A phenylalanine on one of the target's helices offers a binder a broad aromatic ring to pack against, with a leucine-methionine patch and a beta strand nearby. The target is a Pseudomonadota response regulator with CheY-like receiver, AAA-type ATPase and DNA-binding domains, apparently represented here by its receiver domain.

Target sequence: MINVLIVDDDELFRAMLEEMVRREGYQVRAVTNGNEALLAIARQPPDLIITDILMPEKDGIELIAELAQRDSRIPIIAVSGGRRAISLEFNLESAALMGVRATLPKPFTRDALRRAIAEALQ

The starting binder, a nanobody: QVQLVESGGGLVQAGGSLRLSCAASESISSLGAMGWFRQAPGPEREFVATINIADGIAYYRNSVKGRFTISRDNAKNTVYLQMNNMKPEDTAVYYCAAVRKIRDYYFRPPRYWGQGTQVTVSS

In silico complex, binder last:
Amino acid sequence: MINVLIVDDDELFRAMLEEMVRREGYQVRAVTNGNEALLAIARQPPDLIITDILMPEKDGIELIAELAQRDSRIPIIAVSGGRRAISLEFNLESAALMGVRATLPKPFTRDALRRAIAEALQ
Amino acid sequence: QVQLVESGGGLVQAGGSLRLSCAASESISSLGAMGWFRQAPGPEREFVATINIADGIAYYRNSVKGRFTISRDNAKNTVYLQMNNMKPEDTAVYYCAAVRKIRDYYFRPPRYWGQGTQVTVSS
Repeated sequence: MINVLIVDDDELFRAMLEEMVRREGYQVRAVTNGNEALLAIARQPPDLIITDILMPEKDGIELIAELAQRDSRIPIIAVSGGRRAISLEFNLESAALMGVRATLPKPFTRDALRRAIAEALQ
Repeated sequence: QVQLVESGGGLVQAGGSLRLSCAASESISSLGAMGWFRQAPGPEREFVATINIADGIAYYRNSVKGRFTISRDNAKNTVYLQMNNMKPEDTAVYYCAAVRKIRDYYFRPPRYWGQGTQVTVSS
């Protein structure tokens, strides 16, 4: 059974993404920040992480960097939902450079998410 | 295809400094991010530092924070890695890497790599 960990501090988007992923036939857990994500990973490693990179505290870039330092091989999809003009696309490019398997600027379609998950899990 | 050429590698004593350069074959203003990875004997390249080209925001591997600084010079199409207070554990082949600006959904974004430059830190 494929287990997906969602990391996103936006309650409404997190709930929507959780339902979208569950509808694709995956088990899903959701947490609200990078520190919660690290605890969840230690308790039960997921098969895939979907993380928003624009979070106020331990952001998604810091989470990606921490997992890389731990030599984690868990595939990561980086998602951006920021409406701030300066940081949105720029942080996704840094995540892409760090080797995340996909980048999805919000908003994205169900088809785009399904394809990104399938690509990341190969 | 973006070509990346590293230079500035060599031998340095522990505690010393070295500056790596990465020249891009096209304007780096057309790229989204550039960065440095390194590979010691072992299976994988490890992340060292990244810089977002548009805003200059940098991220670092924890073990190099405070010792290494990544910077860009758009006029020279070059990214630099200033490495200070070097340690034997920094010994590796250093690779420059880049990605293009993300303008749409981008599944499995390609990373462009240089050929690498050897850095050796003697004790």

Numbering runs sequentially along each chain, without an antibody scheme. All structures and effects on binding are computed, and none has been tested by experiment.

## Asn52 to Ser

What happens when the binder's Asn52, in CDR2, becomes Ser? The predicted effect is strongly positive. Asn packs against target Phe90 and hydrogen-bonds to its backbone, while Ser keeps only the packing. However, binder Ala33 and Thr50 now reach Phe90, and Thr50 gains a hydrogen bond to target Ser94. The smaller residue probably lets its neighbors settle against the helix. This mutant becomes the running best.

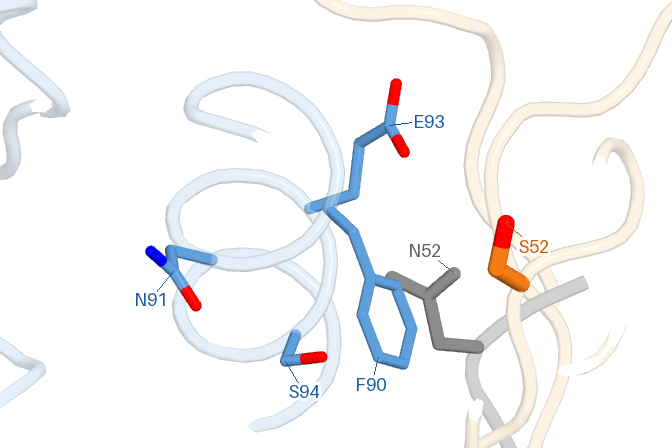
Asn52 (gray) to Ser (orange), with target Phe90, Asn91, Glu93 and Ser94 in blue. Here and below, any dashes link polar atoms that lie close in one sampled model; only those that persist from model to model count as bonds in the text.

## Tyr106 to Val

With Ser52 in place, how does swapping CDR3's Tyr106 to Val play out? It is predicted to be advantageous. Both residues pair backbone to backbone with target Thr103, but Val adds another hydrogen bond there, as does binder Asp104. Valine branches close to the backbone and favors an extended chain, which may suit pairing with the target's strand. Val106 joins Ser52 in the running best.

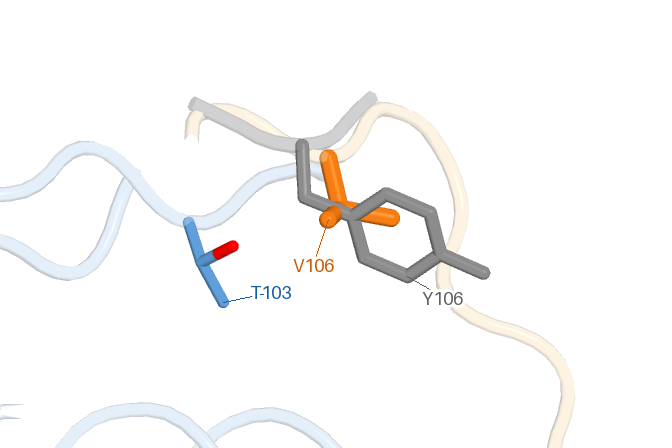
Tyr106 to Val, with target Thr103.

## Pro109 to Ile

What about Pro109 to Ile, further along CDR3? This is predicted to be very damaging, so Pro stays. Pro rests on target Ala96, while Ile also reaches Ala102 and Thr103, and the binder shifts position. Proline's rigid ring may shape the loop in a way that extra contacts cannot replace.

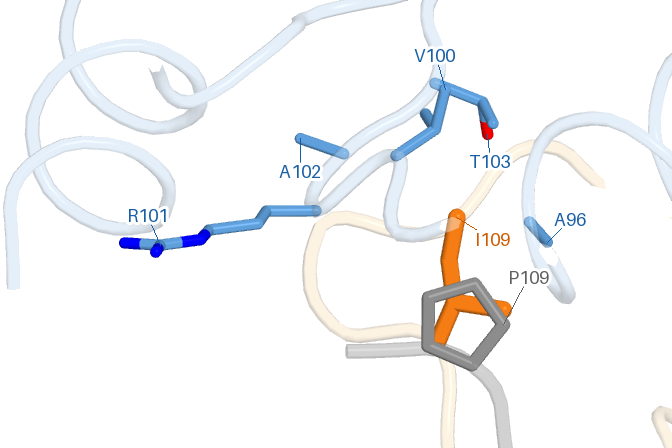
Pro109 to Ile, with target Ala96 and Val100 through Thr103.

## Arg111 to Phe

How does Arg111 to Phe, late in CDR3, fare? The predicted effect is strongly negative. Phe retains packing on target Ala96 and Leu97 but loses the contact with Gly99 and the hydrogen bond to Leu97's backbone. Its side chain has no hydrogen-bond donor, which this helix end appears to want.

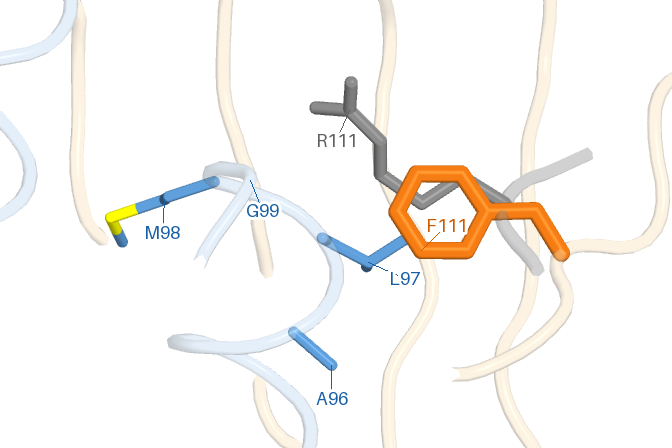
Arg111 to Phe, with target Ala96 through Gly99.

## Phe107 to Pro

What does Phe107 to Pro do in CDR3? The swap is predicted to be severely damaging. Phe lies against target Arg101 and Glu119, which Pro only grazes. Proline's shorter reach is a likely cause, and it may also distort the stretch that pairs with the target's strand.

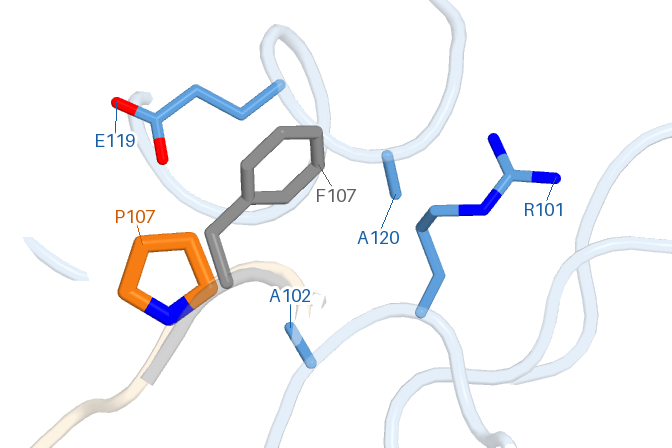
Phe107 to Pro, with target Arg101, Ala102, Glu119 and Ala120.

## Arg108 to Asp

What comes of reversing a CDR3 charge, Arg108 to Asp? A large negative effect is predicted. Arg sits near target Arg101, so removing the like charge might seem helpful, but the two also pack together. Asp keeps their backbone hydrogen bond and loses the packing, suggesting that the long side chain matters more than charge matching.

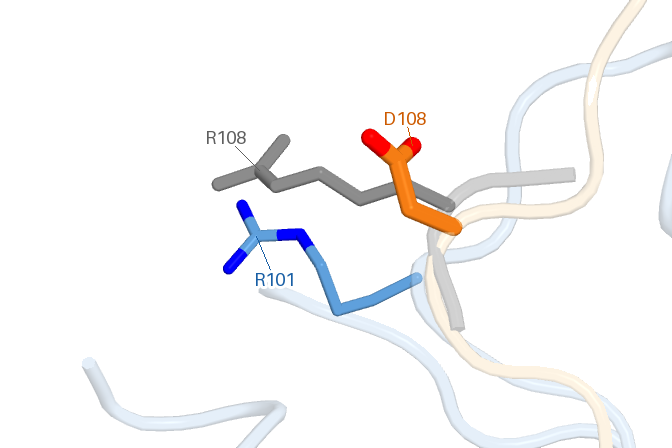
Arg108 to Asp, with target Arg101.

## Phe107 to His

How does another ring compare in CDR3, with Phe107 to His? It is predicted to be highly damaging. His still contacts target Arg101 and Glu119, so the local contacts do not explain the result. Elsewhere, binder Ala33, Phe37 and Phe47 lose contact with target Phe90, Met98 and Ile61, respectively.

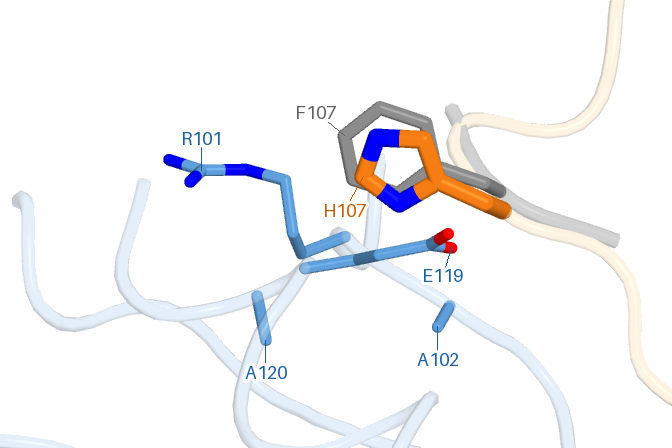
Phe107 to His, with target Arg101, Ala102, Glu119 and Ala120.

## Ala58 to Leu

What if CDR2's Ala58 grows to Leu? The predicted effect is negative. Ala just brushes target Phe90, and Leu finds no lasting partner. Binder Tyr59 gains contacts while binder Ala33 and Phe37 lose some, so the added bulk seems to rearrange the interface without contributing packing of its own.

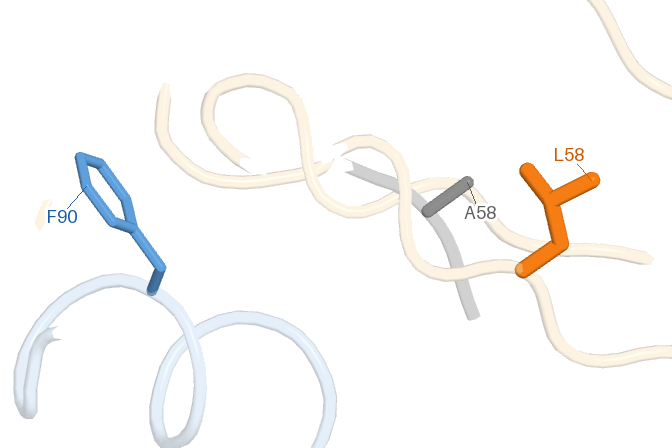
Ala58 to Leu, with target Phe90.

## Ile102 to Leu

Does moving a branch matter, as in CDR3's Ile102 to Leu? The mutant is predicted to be damaging. Leu keeps the backbone hydrogen bond with target Glu93 and the packing on Glu93 and Thr103, but loses target Leu92. The two side chains are similarly hydrophobic, so shape is the likelier explanation.

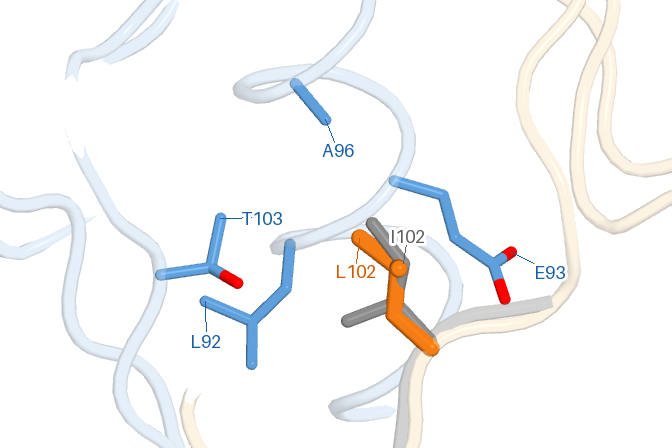
Ile102 to Leu, with target Leu92, Glu93, Ala96 and Thr103.

## Ser52 to Arg

Back in CDR2, where does Ser52 to Arg lead? Against the running best, the predicted effect is negative. Arg packs against target Asn91 in place of Phe90, and binder Ala33 and Thr50 lose Phe90 too. This fits the idea that a small residue here leaves room for its neighbors to gather around the ring.

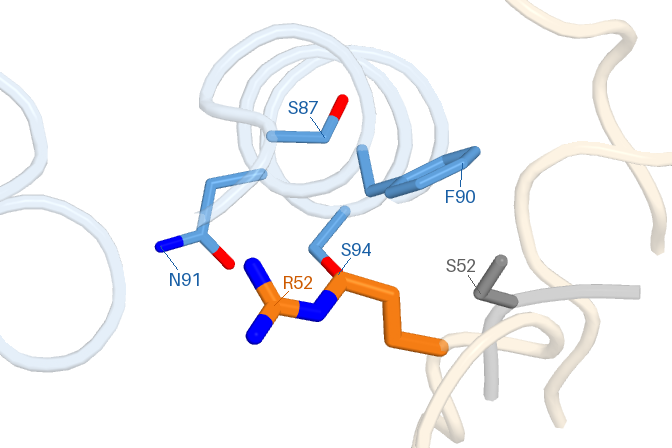
Ser52 to Arg, with target Ser87, Phe90, Asn91 and Ser94.

## Ala98 to Met

What follows from Ala98 to Met at the base of CDR3? The swap is predicted to be very damaging. Either residue only skims target Leu97, but with Met the binder moves, and its Phe37 and Phe47 lose target Met98 and Ile61, respectively. The longer side chain may disturb how the loop sits on the nanobody.

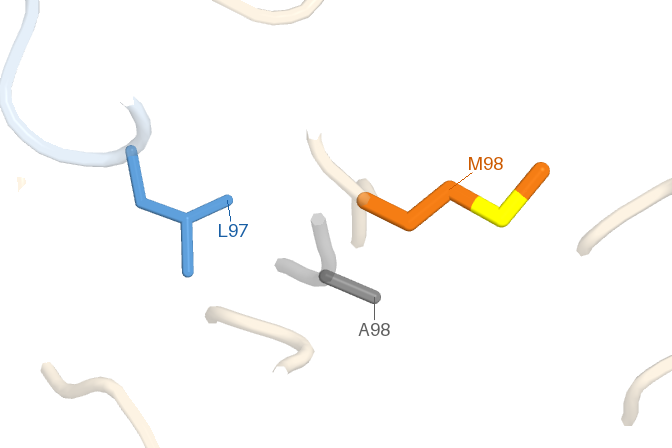
Ala98 to Met, with target Leu97.

## Val106 to Ser

How does CDR3 respond to Val106 to Ser? The predicted effect is sharply negative. The hydrogen bonds from binder positions 104 and 106 to target Thr103 disappear, and Ser makes only glancing contact with target Glu119. Backbone bonds can depend on side chains, and serine may be too flexible to hold this pairing.

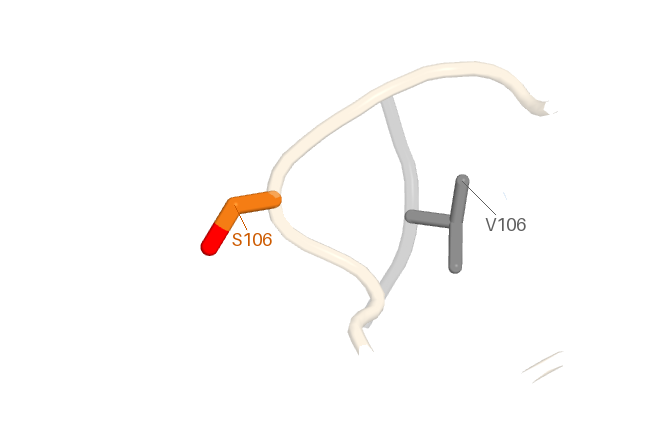
Val106 to Ser, with the old binder laid onto the new pose and no target residue close enough to draw.

## Ile102 to Tyr

What does an aromatic swap, Ile102 to Tyr, bring to CDR3? It is predicted to be strongly damaging. Tyr contacts target Glu93 and Ala96, but gives up Leu92, Thr103 and the hydrogen bond to Glu93. Binder Asp104 and Val106 each lose a hydrogen bond to target Thr103, suggesting that the bulky ring unsettles the nearby strand pairing.

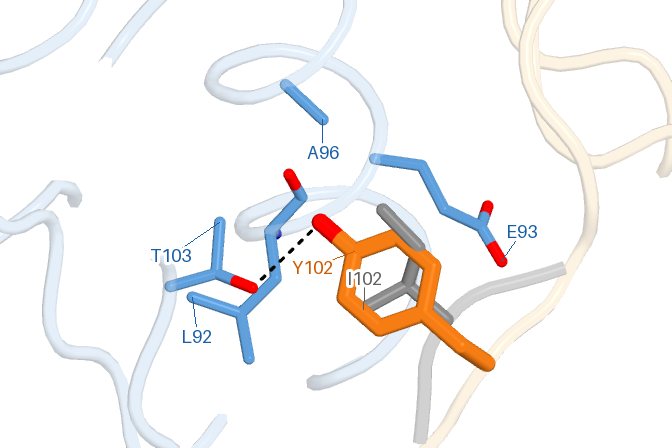
Ile102 to Tyr, with target Leu92, Glu93, Ala96 and Thr103.

## Val106 to Leu

And one more carbon in CDR3, Val106 to Leu? The predicted effect is large and negative. The binder shifts, and Leu meets target Ala95 and Met98 instead of bonding to Thr103. Hydrophobicity alone seems insufficient, since Val, the only beta-branched residue tried here, outperforms Tyr, Ser and Leu.

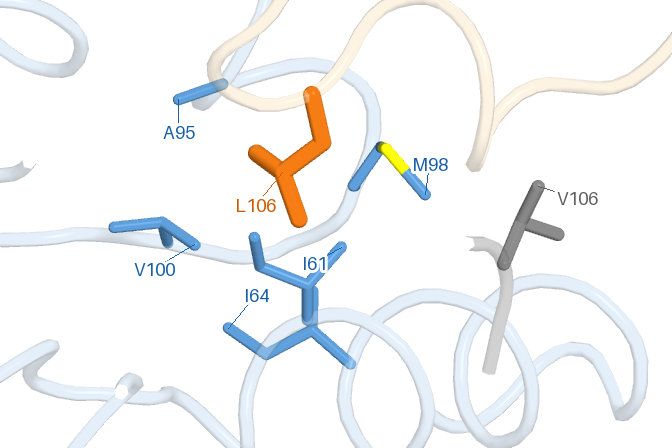
Val106 to Leu, with the old binder laid onto the new pose, beside target Ile61, Ile64, Ala95, Met98 and Val100.

## Val99 to Gly

What results from trimming CDR3's Val99 to Gly? This swap is predicted to be damaging. Val sits against target Glu93, Ala96 and Leu97, whereas Gly hardly reaches Leu97. Removing the side chain probably leaves a gap over the helix and loosens the loop.

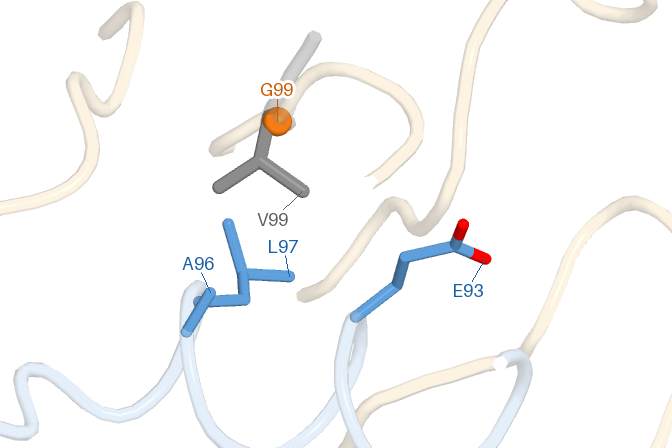
Val99 to Gly, with target Glu93, Ala96 and Leu97.

## What this target wants

The best design overall carries Asn52 to Ser and Tyr106 to Val. Their combined predicted effect is strongly positive, and the interface is modeled with confidence.

Final sequence: QVQLVESGGGLVQAGGSLRLSCAASESISSLGAMGWFRQAPGPEREFVATISIADGIAYYRNSVKGRFTISRDNAKNTVYLQMNNMKPEDTAVYYCAAVRKIRDYVFRPPRYWGQGTQVTVSS

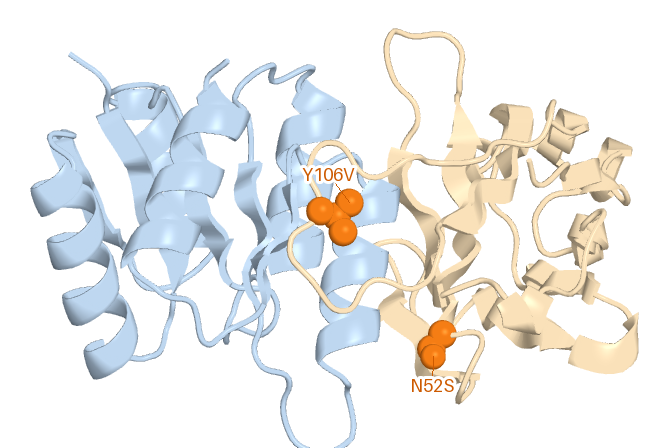
The final complex, with the target pale blue, the binder pale orange, and binder Ser52 and Val106 as orange spheres.

Around target Phe90, the predictions favor a small Ser at binder position 52, with binder Ala33, Thr50, Ile57 and Tyr59 sharing the ring. Along the same helix, they favor the binder's branched, hydrophobic Val99 and Ile102, rigid Pro109 and hydrogen-bonding Arg111. Framework Phe37 and Phe47 cover the target's Leu97 and Met98 patch, though neither is varied here.

Along the target's Arg101 to Thr103 stretch, the models favor backbone pairing, supported by the binder's beta-branched Val106, nonpolar aromatic Phe107 and long Arg108. They argue against added bulk at binder positions 52, 58, 98 and 102, and against giving up packing or backbone hydrogen bonds for a matching charge or more hydrophobic surface.